# Editing a nanobody against a DUF2442 domain protein

The target is a DUF2442 domain-containing protein from the PVC group.

Target sequence: MNYDVVTVEHVDGLRLKLSFADGASGEVDFKPFIDKGGVFSVLLDVEQFKLYSIDPDWNTITWNDGELDIAPETLYFEATGAWPNKEQILNVAETPPEYGSSSSK

Starting nanobody (both chains numbered sequentially): QVQLVESGGGLVQAGGSLRLSCAASGISLSLYSNGWYRQAPGKERELVAGIGFANSPTYYADSVKGRFTISRDNAKNTVYLQMNSLKPEDTAVYYCAAFGFFRRLPDYWGQGTQVTVSS

Computed backbone of the complex, before any changes:
Amino acid sequence: MNYDVVTVEHVDGLRLKLSFADGASGEVDFKPFIDKGGVFSVLLDVEQFKLYSIDPDWNTITWNDGELDIAPETLYFEATGAWPNKEQILNVAETPPEYGSSSSK
Amino acid sequence: QVQLVESGGGLVQAGGSLRLSCAASGISLSLYSNGWYRQAPGKERELVAGIGFANSPTYYADSVKGRFTISRDNAKNTVYLQMNSLKPEDTAVYYCAAFGFFRRLPDYWGQGTQVTVSS
């Protein structure tokens, strides 16, 4: 998918820089989200936060062996400011177009 | 039970303004990104505006940029769409949507509110 995560780089604190299959990139500050607590409270420890990986099945960021998965569409929006379904909705009387022609690998 | 309930729609003359509200119950919007979509008769539902879980970033369709503003008040668990300089082509049913930050959370949609802009 065009919003598949390709690279992830730790910036500082609870911030990651991401690149996506469509060539877009951006940074996300996870602190406001992680401060909400619950199962993600372990990630307030930066050393645990840095143990992210890219899930090979969903192509998104994950922690703790897939227990803590982020929705790739939401991550794309948070990182880039571009809405991931924009191209799929453009022509409501027609079949939705493929997402972002310039975003192909 | 999760519900998103839109309100604030109605009949307005061209050039007028409306403020749509979307109140959520059963979920905390702080774990969601939000979007406003609209569907005109005979057309597919289209994204109008979006807002991230920390109230940033924001997104606007080209057709509404400069006229519409999305915002969210997490303390009231409510997302808003301020619509100014309304045009007849803005006539549609407007839907609020919530998209989970976690992959395993379902997405939610409201039932919609009618906006009619007369010339």
């Amino acid at each position: 998918m065009n919003y598949d995560v390709v690279t992830v780089e730790h910036v500082d604190g609870l911030r990651l820089k991401l690149s996506f299959a469509d060539g877009a990139s951006g940074e996300v500050d996870f602190k406001p989200f992680i401060d909400k607590g619950g199962v993600f409270s372990v990630l307030l420890d930066v050393e645990q936060f840095k143990l992210y990986s890219i899930d090979p099945d969903w192509n998104t960021i994950t922690w703790n062996d897939g227990e803590l998965d982020i929705a790739p569409e939401t991550l794309y929006f948070e990182a880039t400011g571009a809405w991931p379904n924009k191209e799929q909705i453009l022509n409501v009387a027609e079949t939705p177009p493929e997402y972002g022609s310039s975003s192909s690998k | 039970q999760v519900q998103l309930v839109e309100s604030g729609g109605g009949l307005v003359q061209a050039g007028g303004s409306l403020r749509l509200s979307c109140a959520a119950s059963g979920i905390s919007l702080s774990l969601y990104s939000n979007g406003w979509y609209r569907q005109a008769p005979g057309k597919e539902r289209e994204l109008v505006a979006g807002i991230g879980f920390a109230n940033s970033p924001t997104y606007y369709a080209d057709s509404v940029k400069g006229r519409f503003t999305i915002s969210r008040d997490n303390a009231k668990n409510t997302v808003y769409l301020q619509m100014n300089s309304l045009k007849p082509e803005d006539t549609a049913v407007y839907y609020c949507a919530a998209f989970g930050f976690f992959r395993r959370l379902p997405d939610y949609w409201g039932q919609g509110t009618q906006v009619t802009v007369s010339s």

All structures and binding outcomes here were computed, not measured.

## L31→F and G52→S

The binder's L31 (CDR1) rested against target F33 and K36, while G52 (CDR2) only grazed target F77 and E78. Under this variant, predicted binding was essentially unaffected, so the starting design stayed the current lead. F31 kept the same partners, and S52 hydrogen-bonded to target E78 without a net benefit.

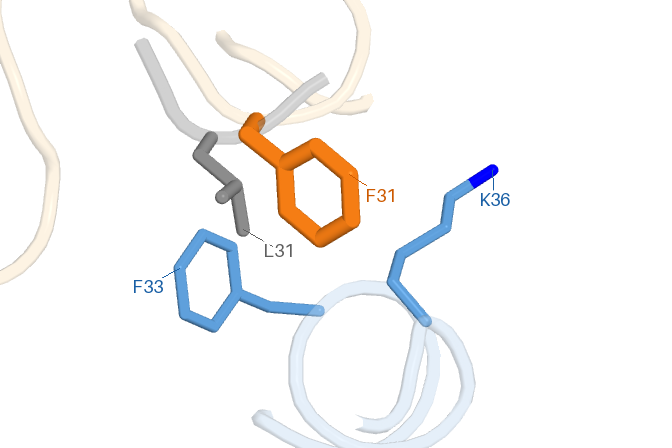
L31→F near target F33 and K36, with the old side chain gray, the new one orange and target residues blue. Throughout, dashed lines are the polar contacts of just the one model drawn; a bond that most other predictions lack is treated as absent in the text.

## N34→M and G100→Y

N34 (CDR1) brushed target W83, and the backbone of G100 (CDR3) hydrogen-bonded to target T74. Swapping both gave a far weaker predicted binder, with no reliable placement on the target. Tyrosine may have been too bulky for such a close backbone approach, though neither edit was isolated.

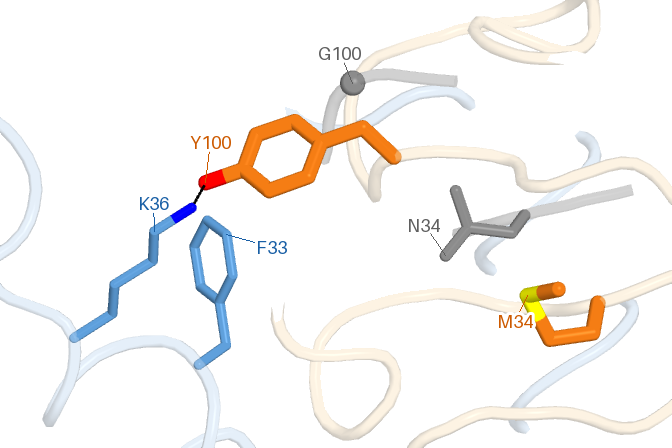
G100→Y and N34→M, with target F33 and K36.

## L31→F and R103→Y

L31 touched target F33 and K36. R103 (CDR3) lay against target W58 and held D69 through a salt bridge and a backbone hydrogen bond. Introducing these edits left predicted affinity about unchanged. F31 also reached target F40, while Y103 kept the backbone bond and added target A71 and P72. Extra packing may have offset the lost salt bridge.

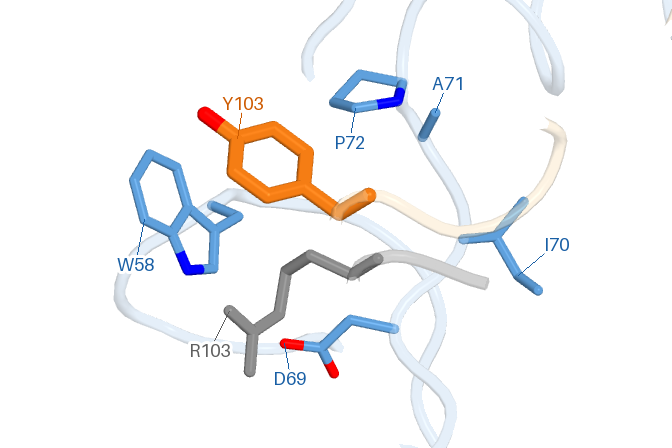
R103→Y beside target W58, D69, A71 and P72.

## G52→W, F53→Y, Y59→N and F101→E

In CDR2, G52 skimmed target F77 and E78, F53 contacted P32, F33 and E78, and Y59 covered F77 and W83. In CDR3, F101 sat among target F30, F33, I70 and T74. The variant was predicted to associate far less readily than the current lead, and no dependable complex emerged. A carboxylate in that greasy pocket was one plausible cause.

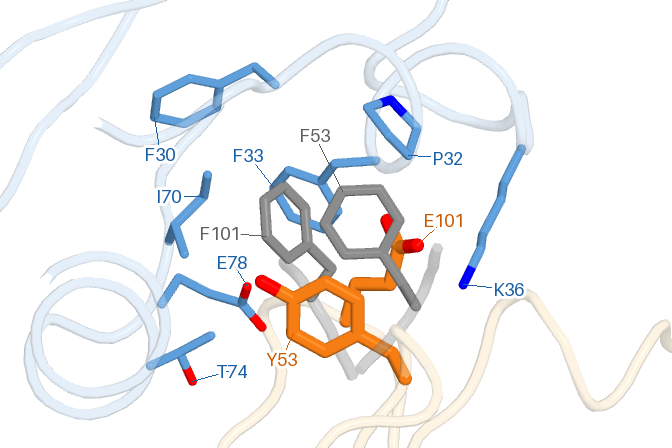
F101→E and F53→Y, with target F30, P32, F33, I70 and E78.

## T58→H, F99→N, F102→V and R104→K

T58 (CDR2) hardly reached the target. In CDR3, F99 leaned on target W83, F102 contacted F33, F40 and I70, and R104 hydrogen-bonded to the G66 backbone. With these edits, the modelled interaction was disfavoured and its geometry uncertain. Losing both phenylalanines may have removed too much hydrophobic surface.

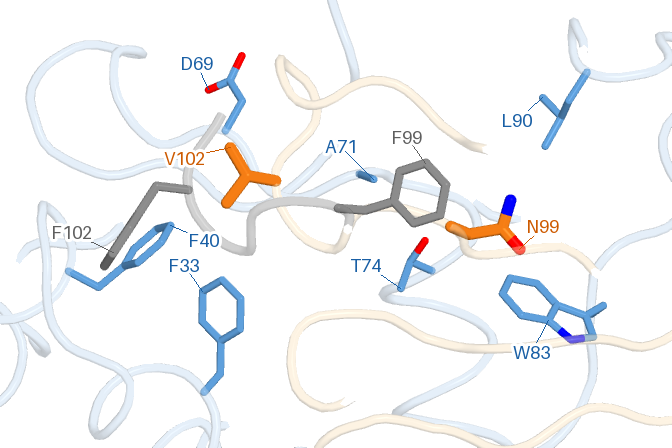
F102→V and F99→N, with target F33, F40 and W83.

## F101→V

F101 filled the space between target F30, F33, I70 and T74, and shared a backbone hydrogen bond with A71. Swapping in valine made a stronger predicted binder, which became the current lead.

V101 kept only target T74 and the A71 bond. The nanobody resettled, losing backbone hydrogen bonds from F53, G100 and R103. The shrinking contacts did not explain the gain, though the ring may have forced a less comfortable fit.

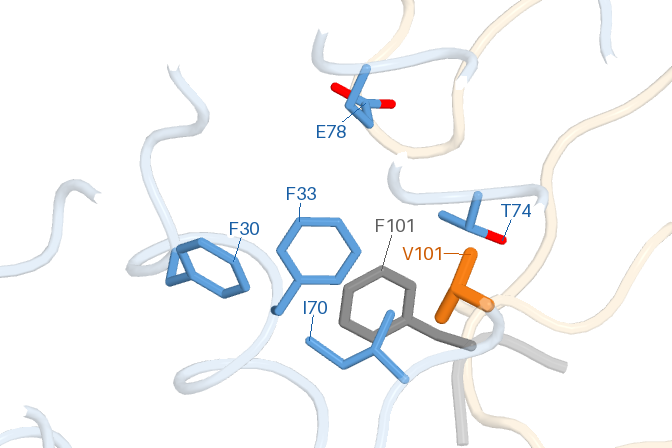
F101→V among target F30, F33, I70 and T74.

## L31→F

In the current lead, L31 touched only target K36. Introducing phenylalanine left predicted affinity about the same. The binder moved, but F31 still met only K36, suggesting that a ring offered little at this edge.

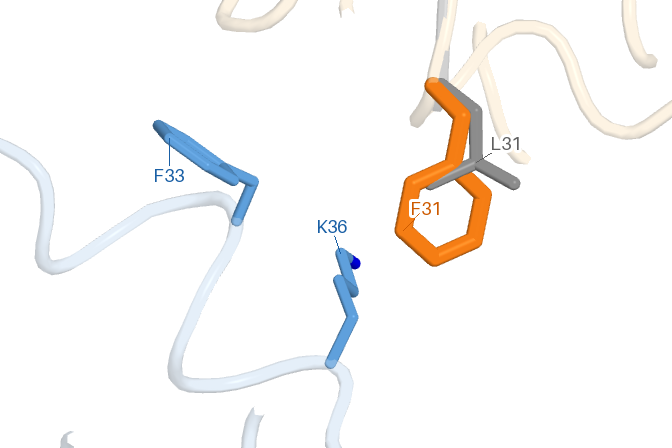
L31→F near target F33 and K36, with the old binder overlaid on the new pose.

## G50→Y, F53→M, P57→R and R103→G

G50 (CDR2) grazed target F77 and W83, F53 contacted P32, F33, K36 and E78, and P57 lay across F77, E78 and G81. R103 engaged target W58 and D69. This variant was predicted to associate far less readily, and could not be placed reliably. Crowding at 50 or losing the side chain at 103 could each have contributed.

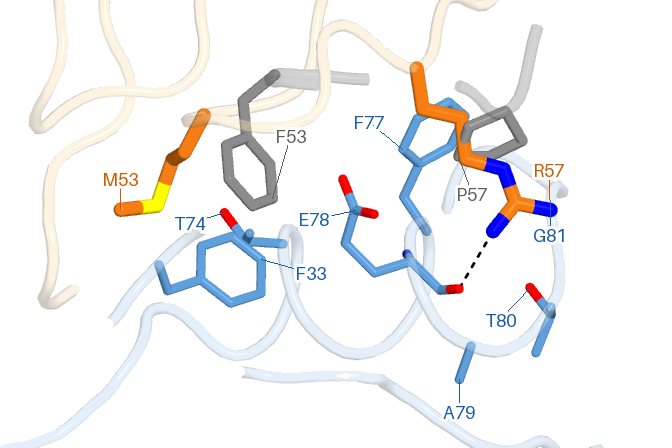
P57→R and F53→M, with target F33, F77, E78 and G81.

## S56→K, P57→I, T58→V and F99→W

S56 and T58 made only glancing contact. Between them, P57 covered target F77, E78 and G81, while F99 met W83 and K86. Under this variant, predicted interaction was strongly disfavoured. No trustworthy structure showed whether the rewritten CDR2 or the larger ring at 99 was responsible.

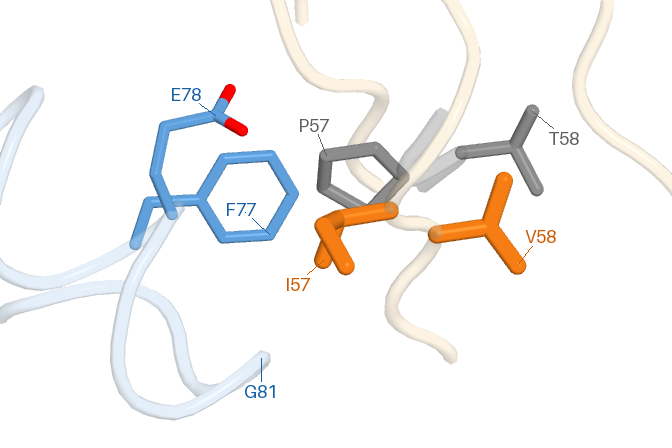
P57→I and T58→V beside target F77, E78 and G81.

## F53→V and Y59→W

F53 spanned target P32, F33, K36 and E78, and Y59 rested on F77 and W83. Swapping both produced a weaker predicted binder. V53 gained a backbone bond to target E78 but lost P32 and K36, while W59 added A82. The nanobody shifted, and its D107 lost a salt bridge to target K86. Valine may have been too short for this patch.

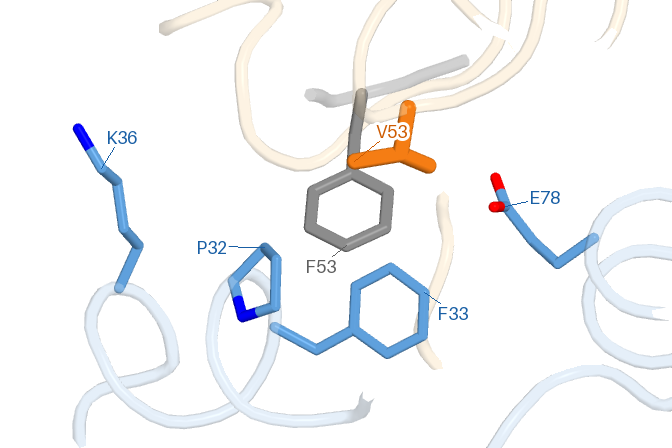
F53→V near target P32, F33, K36 and E78.

## F53→T and F99→I

F53 covered that same patch, and F99 touched target W83 and K86. Introducing these edits sharply decreased predicted affinity and left the binding mode unresolved. Small, polar threonine seemed a poor substitute for the ring at 53, although I99 could have shared the blame.

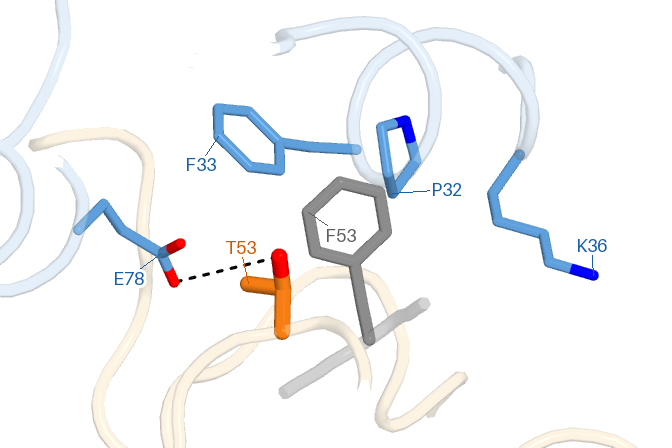
F53→T facing target P32, F33, K36 and E78.

## Y59→W

Y59 lay against target F77 and W83. The tryptophan variant was predicted to associate about as readily as the current lead. W59 kept both partners and added target A82 as the binder repositioned. Either aromatic apparently served, which pointed to F53→V as the liability in their earlier pairing.

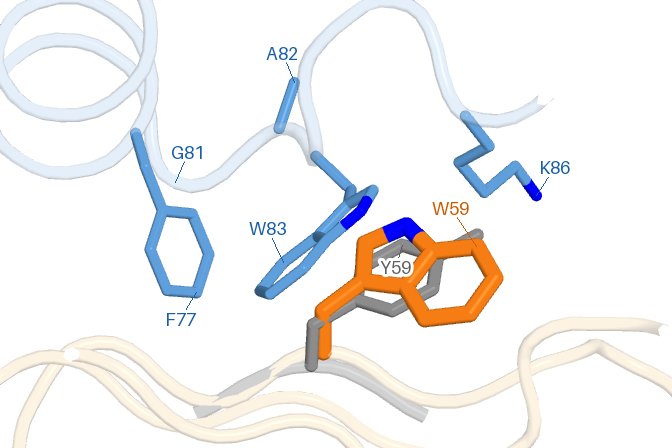
Y59→W beside target F77, A82 and W83.

## A54→L, P57→R, F99→L and F102→L

A54 (CDR2) had no consistent partner, and P57 touched target F77, E78 and G81. F99 met target W83 and K86, and F102 met K36 and F40. Under this variant, predicted interaction was favoured, making it the current lead.

In the rearranged complex, L54 reached target P32, F33 and E78. R57 kept proline's partners and hydrogen-bonded to the E78 backbone. L99 retained target W83, L102 settled against V39 and F40, and F53 gained a backbone bond to K36. Better hydrophobic fit probably helped, but no single edit could be credited.

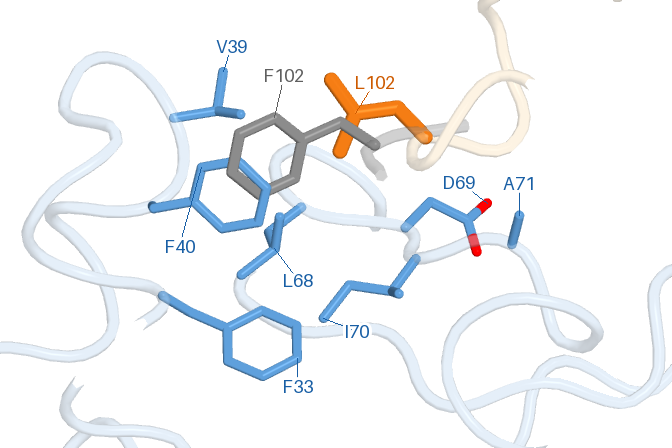
F102→L near target F33, V39, F40 and I70.

## V101→F

V101 touched target T74 and shared a backbone hydrogen bond with A71. Swapping phenylalanine back in made a far weaker predicted binder with no well-defined complex. Valine had now beaten phenylalanine in two backgrounds, suggesting that the preferred arrangement had little room here.

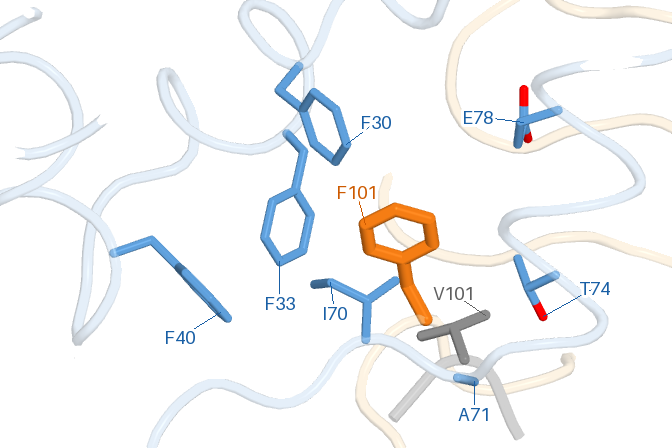
V101→F among target F30, F33, I70, A71 and T74.

## S30→W, F53→I, V101→T and D107→E

S30 (CDR1) brushed target K36, F53 contacted F33, K36 and T74, and V101 met A71 and T74. D107 (CDR3) formed a salt bridge with target K86. Introducing all four edits greatly decreased predicted affinity. No credible arrangement remained to separate their effects, though once again a design without F53 fared poorly.

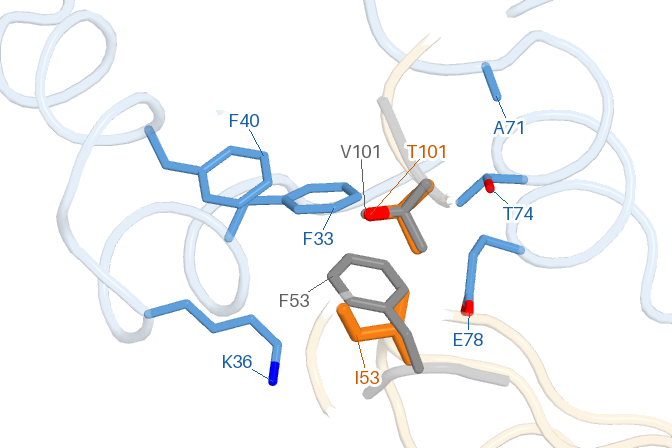
F53→I and V101→T, with target F33, K36, A71 and T74.

## R57→I and R103→Y

R57 lay along target F77, E78 and G81, bonding to the E78 backbone. R103 contacted target W58 and paired with D69. The variant was predicted to associate far less readily than the current lead.

I57 lost target E78, and the binder's Y59 lost F77. Y103 kept its backbone bond but not the salt bridge. Since Y103 had been tolerated earlier, I57 was the likelier culprit, although the background had changed. Removing two positive charges may also have hurt against this acidic target.

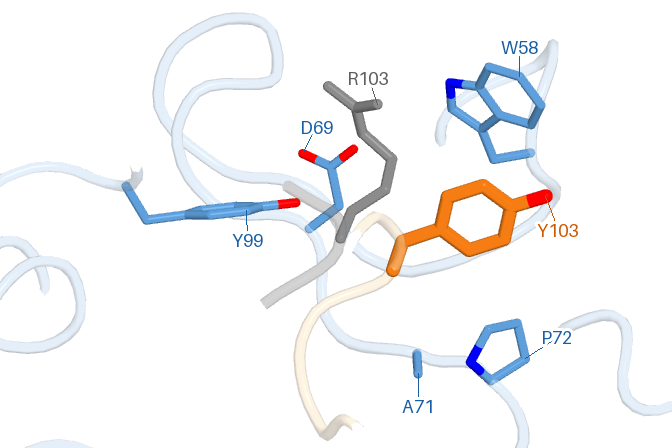
R103→Y beside target W58, D69, A71 and P72.

## V101→L and D107→Y

V101 sat by target A71 and T74, and D107 paired with K86. With these edits, the modelled interaction was strongly disfavoured. L101 reached target F33, F40 and I70, while Y107 gave up the salt bridge for marginal contacts. The binder's F53 lost its bond to target K36, and L102 lost V39. Extra bulk at 101 may have displaced its neighbours, but the missing charge pair could also explain the drop.

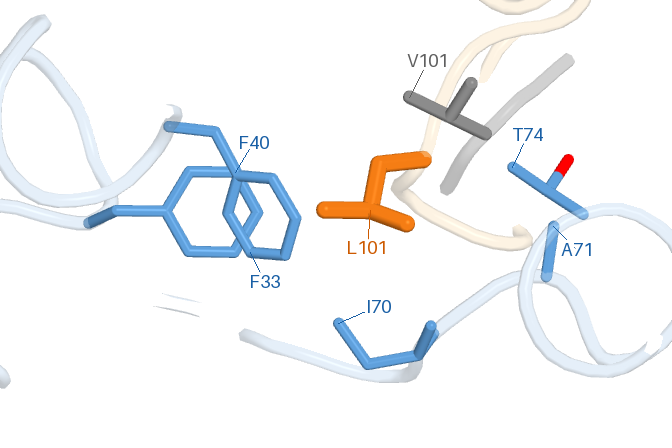
V101→L among target F33, F40, I70, A71 and T74.

## N34→M and G52→S

N34 skimmed target W83, and G52 skimmed F77 and E78. Swapping both gave a stronger predicted binder and a new current lead.

S52 nestled against target F77 and hydrogen-bonded to E78, as the binder's S56 now did too. M34 remained peripheral, but neighbouring S33 gained target W83. Serine's hydroxyl plausibly suited the carboxylate, yet it had brought no gain alongside L31→F, so M34 or the changed background may have mattered.

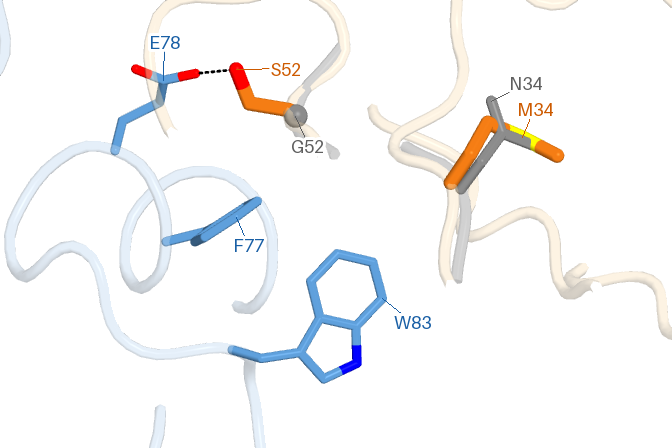
G52→S and N34→M near target F77, E78 and W83.

## What the target wants

That last design was the best overall, with a confidently modelled interface and far better predicted binding than the start. It carried N34→M, G52→S, A54→L, P57→R, F99→L, F101→V and F102→L.

Final sequence: QVQLVESGGGLVQAGGSLRLSCAASGISLSLYSMGWYRQAPGKERELVAGISFLNSRTYYADSVKGRFTISRDNAKNTVYLQMNSLKPEDTAVYYCAALGVLRRLPDYWGQGTQVTVSS

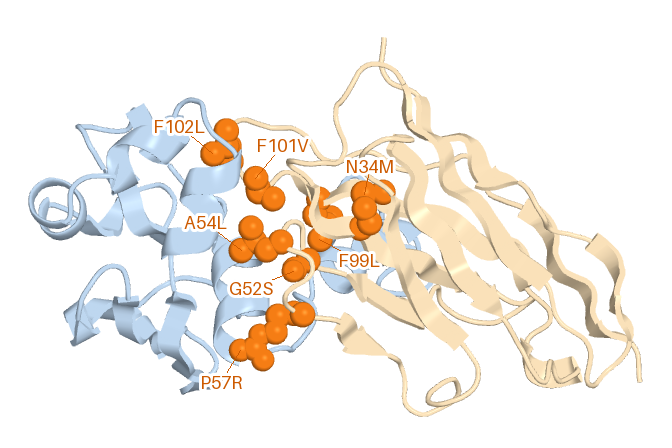
The final complex, with the target pale blue, the binder pale orange and changed side chains as orange spheres.

The predictions favour hydrophobic side chains of the right size. The clearest case was binder position 101, where compact valine sat by target T74 and bonded through its backbone to A71. F53 and L54 covered the patch around target F33 and K36, and L102 met V39 and F40. Target W83 was held by framework Y37 and L47, L99, and an aromatic at 59.

Around target E78, the predictions favour hydrogen-bond donors: serines at 52 and 56 and arginine at 57. R103 against target W58 and D69, and D107 opposite K86, also appear worth keeping.

They argue against phenylalanine at 101 and, less firmly because those edits came in groups, against replacing F53, isoleucine at 57, or bulky rings at glycines 50, 52 and 100. Enlarging 31 or 59 brought no predicted gain, even where it added contacts.